# A nanobody against a DUF7347 domain protein

The starting design is a nanobody that lies across helices of a DUF7347 domain-containing protein from Halobacteriales. Every structure and binding outcome here is a prediction, with no affinity measurement behind it.

Target sequence: MTASQRHASRPPDSPATQATLGSLLADETRIRILRALYAVQSEETDCDGLPFSTLRRRADVTDSGRFNYHLNQLSGELVTKRDGRYVLTPTGQRLVRALDGSDDQPEDGVAGS

Starting nanobody: QVQLQESGGGLVQAGGSLRVSCAASGRTSSIRVEAWFRQAPGKEREFLAAMLRGDFAVYGDSVRGRFTISRDYAKNSVDLQLDGLRPEDTAVYYCAAVTRVRGTLGAEGFSYWGQGTQVTVSS

Folding the sequences together gives this model.
Amino acid sequence: MTASQRHASRPPDSPATQATLGSLLADETRIRILRALYAVQSEETDCDGLPFSTLRRRADVTDSGRFNYHLNQLSGELVTKRDGRYVLTPTGQRLVRALDGSDDQPEDGVAGS
Amino acid sequence: QVQLQESGGGLVQAGGSLRVSCAASGRTSSIRVEAWFRQAPGKEREFLAAMLRGDFAVYGDSVRGRFTISRDYAKNSVDLQLDGLRPEDTAVYYCAAVTRVRGTLGAEGFSYWGQGTQVTVSS
């Protein structure tokens, strides 16, 4: 642990624990990060995920240290890093879809109304 | 617009089980998240579990492995199965709902609340 003791009091995240997901969602900054990553994926682009500084700005976090803290809390279960970019894991995608996904109301089915 | 009613509380011996149910009425199709909280005397409301759309369940730290949230489509309810109950689980159990998740799933993020159902666990 390079930053020594930052998370010494929390249980290790192995195996995955359901309680960890609940506490992660109790923070607005972490939800903003998840939503920012989800938005990129849903925009039919060639880019998987976002680099650190772009993700920080889209999550509206000024302080890089605070941002990195929240990002590390999400890493593993909900967010991973691939080729220098942060992406949602399959679990992360499903979670954001469950939170914010398409309204079950079929607004698109009422054209021109 | 949304009304919530809890049921299934009562007195149970330590080690026992109860199922609490949350029936929703009104504009229920607009509900995005349904959750269970509890509040013991002198304590803050504590997040227990939430059911998101697509039957995605999330749990709080204190109840991992003992409580299970589920959706009962026939009763149009969200239930919490309480297993391995201990005296410290004695509390009023509340159902809550929100139609749009703005910031967090802490208690302050929920707009609709039931009246609560008492669960008492005796030793």
């Amino acid at each position: 642990m390079t930053a020594s003791q930052r998370h010494a009091s929390r249980p290790p995240d192995s195996p995955a624990t359901q309680a960890t997901l609940g506490s992660l969602l109790a923070d607005e900054t972490r939800i903003r990060i998840l939503r920012a990553l989800y938005a990129v994926q849903s925009e039919e682009t060639d880019c998987d995920g976002l680099p650190f500084s772009t993700l920080r700005r889209r999550a509206d976090v000024t302080d890089s240290g605070r941002f990195n803290y929240h990002l590390n809390q999400l890493s593993g279960e909900l967010v991973t890093k691939r080729d220098g970019r942060y992406v949602l894991t399959p679990t992360g995608q499903r979670l954001v879809r469950a939170l914010d996904g398409s309204d079950d109301q079929p607004e698109d089915g009422v054209a021109g109304s | 617009q949304v009304q919530l009613q809890e049921s299934g509380g009562g007195l149970v011996q330590a080690g026992g089980s109860l199922r609490v149910s949350c029936a929703a009425s009104g504009r229920t199709s607009s509900i995005r998240v349904e959750a269970w909280f509890r509040q013991a005397p002198g304590k803050e409301r504590e997040f227990l579990a939430a059911m998101l759309r697509g039957d995605f369940a999330v749990y709080g730290d204190s109840v991992r492995g003992r409580f299970t949230i589920s959706r009962d489509y026939a009763k149009n309810s969200v239930d919490l199965q309480l297993d391995g109950l201990r005296p410290e689980d004695t509390a009023v159990y509340y159902c809550a709902a929100v139609t749009r998740v703005r910031g967090t799933l802490g208690a302050e993020g929920f707009s609709y609340w039931g009246q609560g159902t008492q669960v008492t666990v005796s030793s």

Numbering runs sequentially along each chain, without an antibody scheme. The binder's CDR2 loop covers target L21, G22, R94, L95, A98 and L99. CDR3 hydrogen-bonds to target L25 and R35, while CDR1 reaches target L99 and G101. Each round mutates the parent sequence, meaning the best binder so far.

## Around target L99

V101 in CDR3 rests against target L99, and its backbone hydrogen-bonds to target R35. Does V101D improve predicted binding, or is it a liability?

It is a severe liability, leaving no reliable model of the complex. Aspartate could in principle pair with the arginine, but placing a charge beside leucine probably costs more.

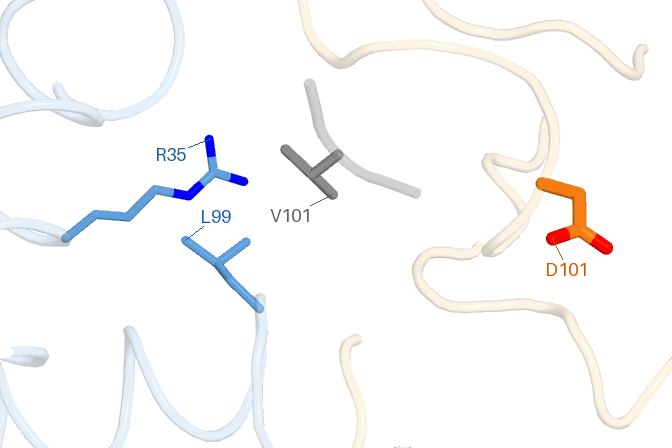
V101D on the parent's pose, with the old side chain gray, the new one orange, and target R35 and L99 blue. Only one of the repeated predictions is pictured each time, with dashes for its possible hydrogen bonds; only those that persist from model to model count as bonds in the text.

L52 in CDR2 nestles against target A98 and L99. If L52Y were adopted, would it be worth keeping?

No, predicted binding declines sharply, and no convincing pose emerges. Tyrosine may be too bulky for a space that fits leucine.

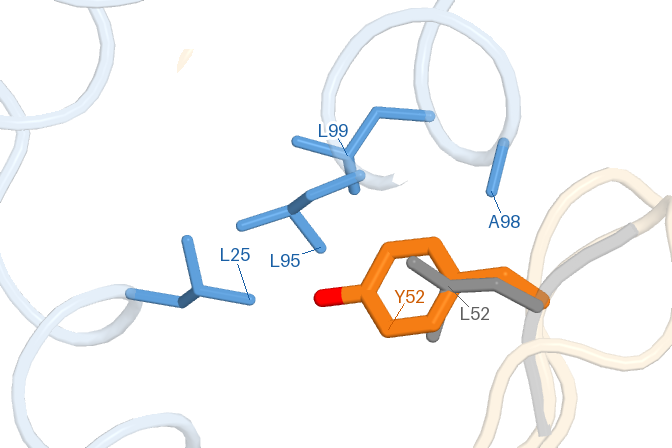
L52Y on the parent's pose, with target L25, L95, A98 and L99.

## CDR3 and other loop positions

Y59 in CDR2 shares a backbone hydrogen bond with target Q18, and T104 in CDR3 skims target L25 through E28 and I31. Should you worry that Y59I with T104R might wreck binding?

No, the pair seems to leave predicted binding alone, and the parent stays. The pose shifts, I59 keeps the bond and lies against target Q18 and A19, and R104 meets target A26. The added contacts bring no net gain, though opposing effects could be cancelling.

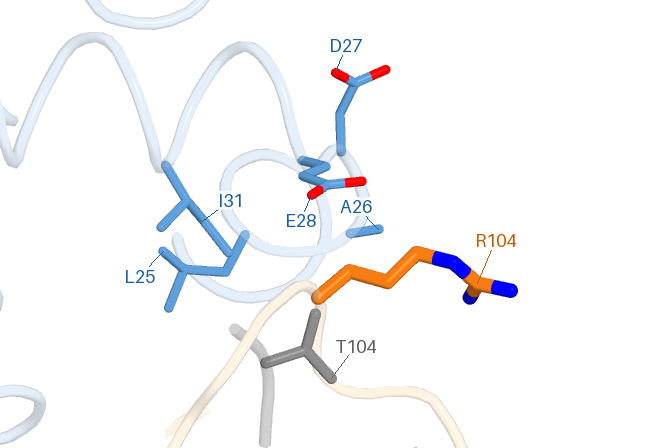
T104R with target L25, A26, D27, E28 and I31.

E34 in CDR1 has no lasting contact with the target. Would you estimate that E34T improves, impairs or maintains binding?

It likely maintains it, and is not adopted. Threonine makes no steady contact either, which may explain the indifference.

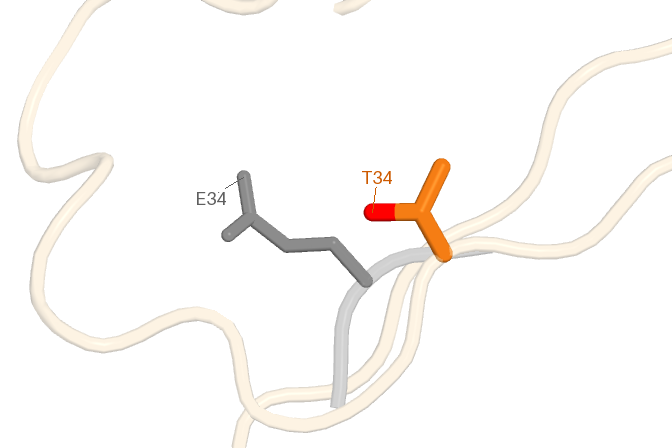
E34T, with no target residue close enough to draw.

G103 in CDR3 grazes target D27, E28 and I31. Does predicted binding rise after G103V?

No, it falls. Valine only brushes target E28, I31 and R35, while binder R32 loses its contact with target L99. The loop may need glycine's backbone freedom.

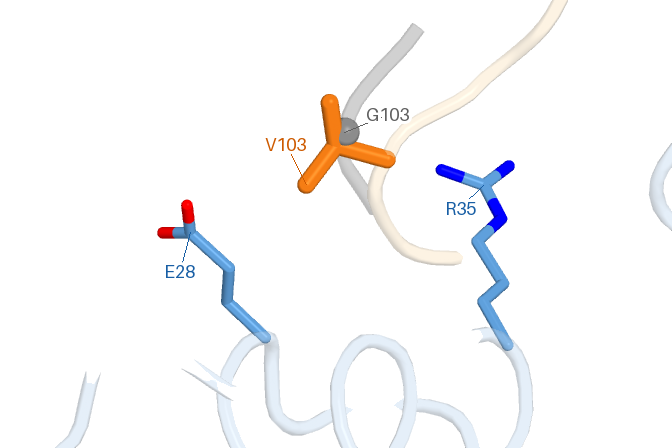
G103V with target E28 and R35, the old binder laid onto the new pose.

L105 in CDR3 leans on target L25, and their backbones hydrogen-bond. Does a variant combining L105M with G103V, at that lightly touching glycine, outperform the parent?

No, it is predicted to underperform badly, with no dependable pose. Since G103V alone does less harm, flexible methionine probably adds to the damage, although it is never tested separately.

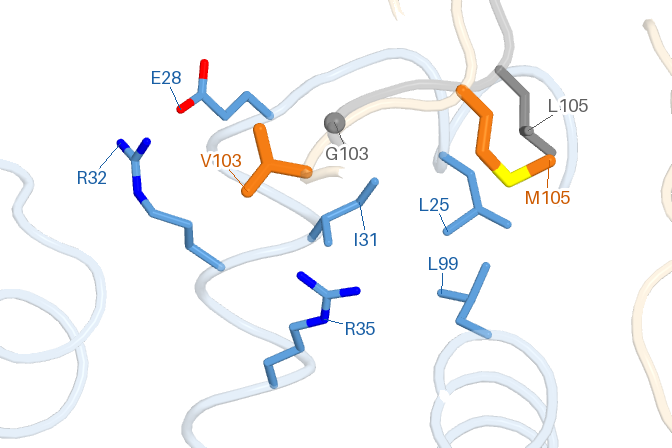
L105M and G103V with target L25, E28, I31, R32, R35 and L99.

G106 in CDR3 just reaches target A26. Does G106A improve binding, or is it a liability?

It improves predicted binding and joins the parent sequence. Alanine still only grazes target A26, but binder V58 gains contact with target L25. The methyl group may steady the loop without crowding it.

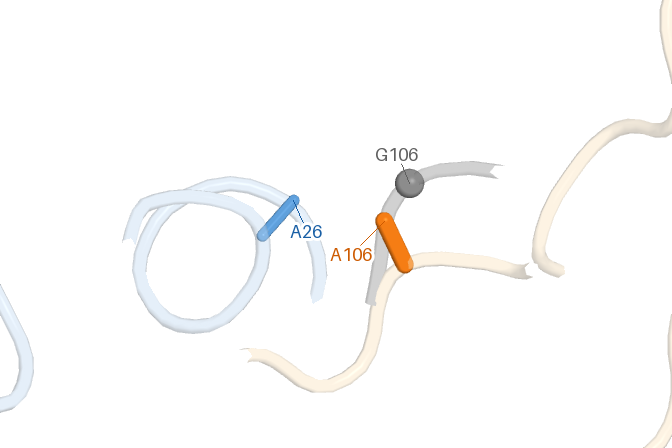
G106A with target A26.

The new A106 sits lightly against target A26. If A106D were adopted, would it be worth keeping?

No, predicted binding declines steeply. Aspartate makes no steady contact, the pose moves, and the hydrogen bonds from binder V101 to target R35 and from binder T104 to target A26 disappear. A negative charge may be unwelcome near acidic target D27 and E28.

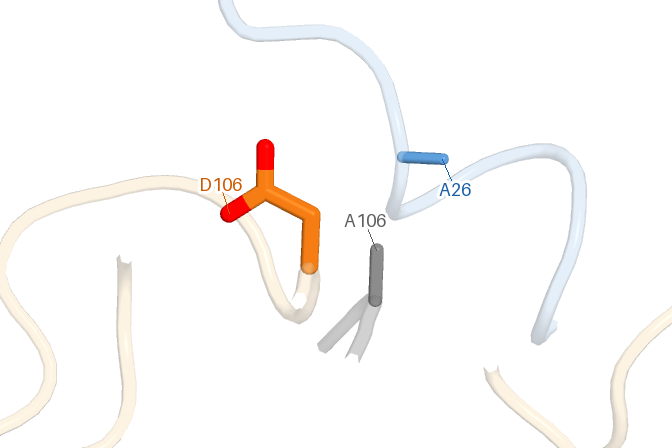
A106D with target A26.

## CDR2 and the edge at target A26

V58 in CDR2 lies against target L21, G22 and L25. Should you worry that V58S might wreck binding?

Yes, binding is predicted to worsen. Serine keeps contact with target L21 and hydrogen-bonds to the target G22 backbone, but leaves target L25. The pose shifts, and despite gains elsewhere, binder L52 parts from target A98 and binder R102 from target R35. The new bond apparently cannot replace valine's nonpolar fit.

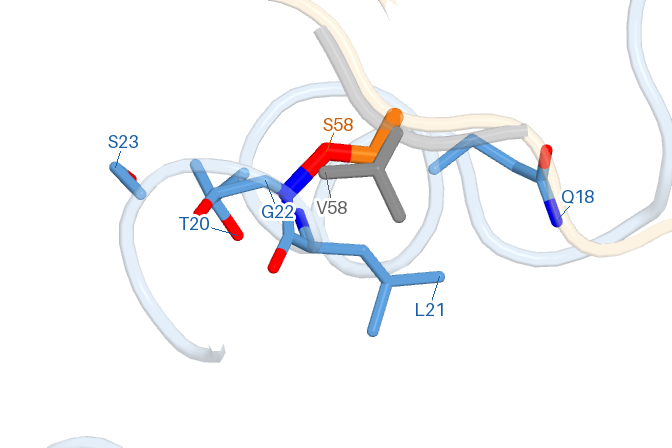
V58S with target Q18, T20, L21, G22 and S23, the old binder laid onto the new pose.

Binder L52 still sits against target A98 and L99. Would you estimate that L52V improves, impairs or maintains binding?

It likely impairs it greatly, and no trustworthy pose is found. With both a larger and a smaller residue faring poorly, this site seems to need leucine's size and shape.

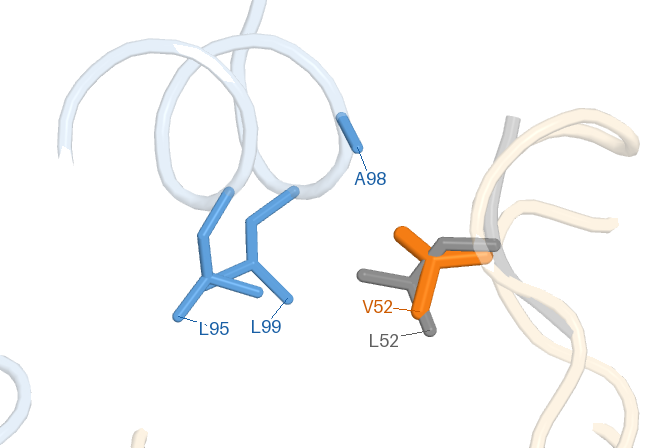
L52V on the parent's pose, with target L95, A98 and L99.

Binder T104 now hydrogen-bonds to the backbone of target A26. Does predicted binding rise after T104S?

Yes, it rises, and the mutation is carried forward. Serine preserves the bond and settles against target A26 and D27. Shedding a methyl group probably lets the loop approach more closely.

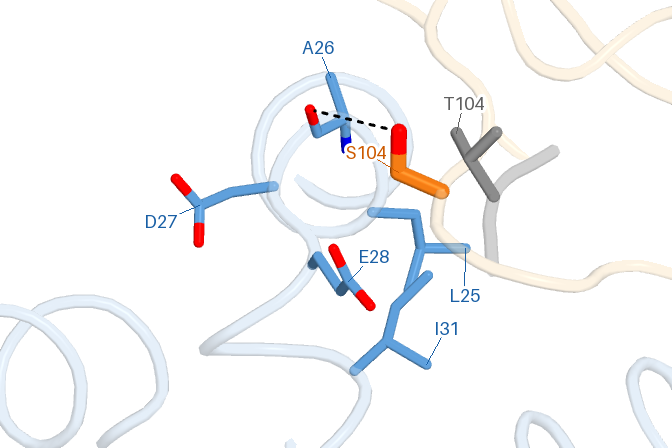
T104S with target L25, A26, D27, E28 and I31.

R53 in CDR2 makes glancing contact with target A98 and D104. Does the R53H variant outperform the parent?

No, they are predicted to perform alike, so arginine stays. Histidine rests on target A98 and their backbones hydrogen-bond, but these contacts yield no evident benefit.

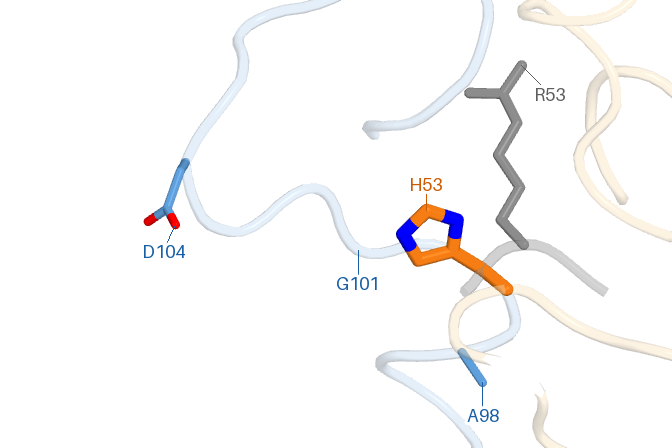
R53H with target A98, G101 and D104.

## Across the three loops

Neither E34 in CDR1 nor F110 in CDR3 steadily touches the target. Does E34T together with F110Y improve binding, or is it a liability?

The pair improves predicted binding, and both enter the parent sequence. Neither new residue makes steady contact, though binder A106 now sits firmly against target A26, so the effect is presumably indirect. E34T was neutral in an earlier parent, which points toward F110Y or the combination without settling the matter.

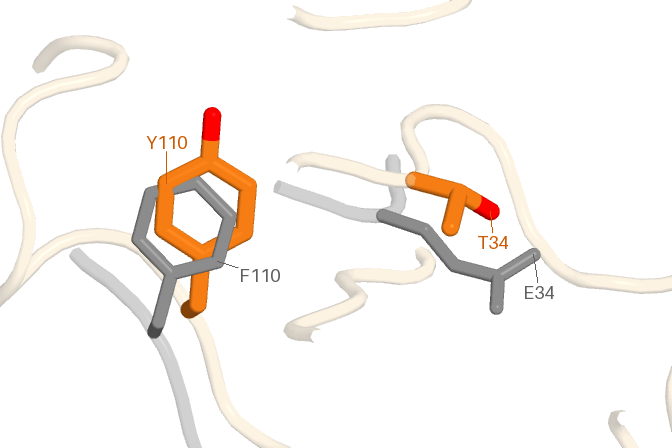
E34T and F110Y, with no target residue close enough to draw.

Binder S104 hydrogen-bonds to the target A26 backbone and touches target A26 and D27. If S104R were adopted, would it be worth keeping?

No, predicted binding declines. Arginine retains those contacts, and binder F56 and V101 gain others, but binder A106 loses its hold on target A26. Serine's compactness may suit this edge better than either threonine or arginine.

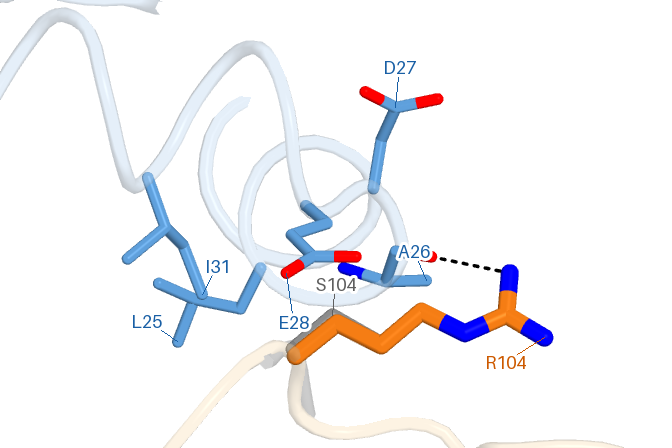
S104R with target L25, A26, D27, E28 and I31.

Binder L105 holds target L25 through both side chain and backbone. Should you worry that L105F might wreck binding?

Yes, binding is predicted to worsen greatly. Phenylalanine keeps both interactions and reaches target L99. However, binder R32 loses target L99, binder V58 loses target G22, and binder S104 loses its bond to target A26. The ring probably pushes its neighbors out of place.

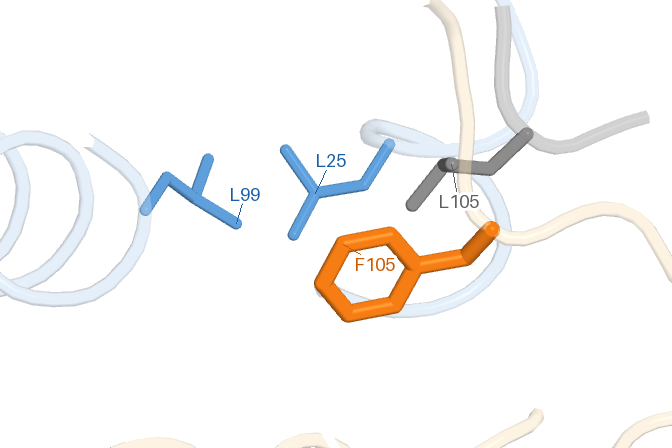
L105F with target L25 and L99.

F56 in CDR2 spans target L21, R94, L95 and A98, while the backbone of binder V101 bonds to target R35. Would you estimate that F56V with V101W improves, impairs or maintains binding?

The pair likely impairs it severely. V56 retains only target A98. W101 meets target I31 and L99 but loses the bond to R35, and binder R32 lets go of target L99 and G101. Both lost coverage and added bulk could contribute, and their effects cannot be separated.

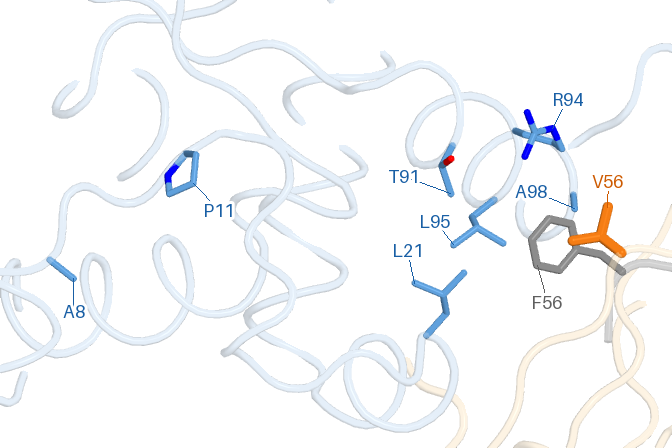
F56V with target A8, P11, L21, T91, R94, L95 and A98.

A57 in CDR2 brushes target Q18, and T99 in CDR3 has no steady target contact. Does predicted binding rise after A57I with T99R?

No, it stays about flat, and the parent is retained. Neither new side chain engages the target consistently, which may be why little changes, although binder V58 loses contact with target G22.

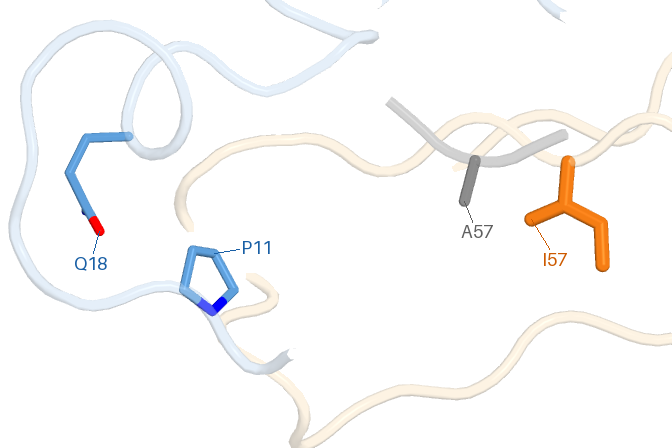
A57I with target P11 and Q18.

## What this target wants from a binder

The best design carries E34T, T104S, G106A and F110Y. It is predicted to bind far better than the start, with a confidently modelled interface.

Final nanobody: QVQLQESGGGLVQAGGSLRVSCAASGRTSSIRVTAWFRQAPGKEREFLAAMLRGDFAVYGDSVRGRFTISRDYAKNSVDLQLDGLRPEDTAVYYCAAVTRVRGSLAAEGYSYWGQGTQVTVSS

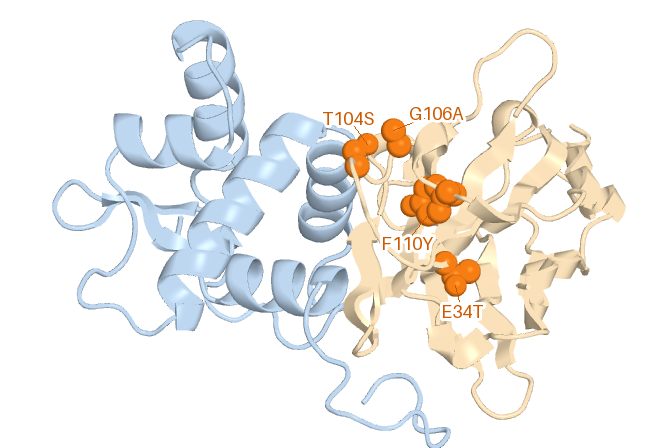
The final complex, with the target pale blue, the binder pale orange, and side chains that differ from the start as orange spheres.

The predictions favor closely fitted nonpolar side chains over the target's helices. Binder L52 covers target A98 and L99, binder V58 covers target L21, G22 and L25, and binder L105 meets target L25. The ring of binder F56 bridges target L21, R94, L95 and A98, though it is never changed alone.

Hydrogen bonds from the binder's backbone surround this patch: Y59 to target Q18 and G22, V101 and R102 to target R35, and L105 to target L25. Binder R32 holds target L99 through G101, and binder R53 forms a salt bridge with target D103 but appears replaceable.

Along target A26 to E28, the predictions favor small binder residues: glycine at 103, serine at 104 and alanine at 106. They also favor T34 with Y110, away from direct contact. They disfavor aspartate at binder 101 or 106, serine at 58, a larger or smaller residue at 52, and an aromatic ring at 105. An extra contact offers little when it displaces those already in place.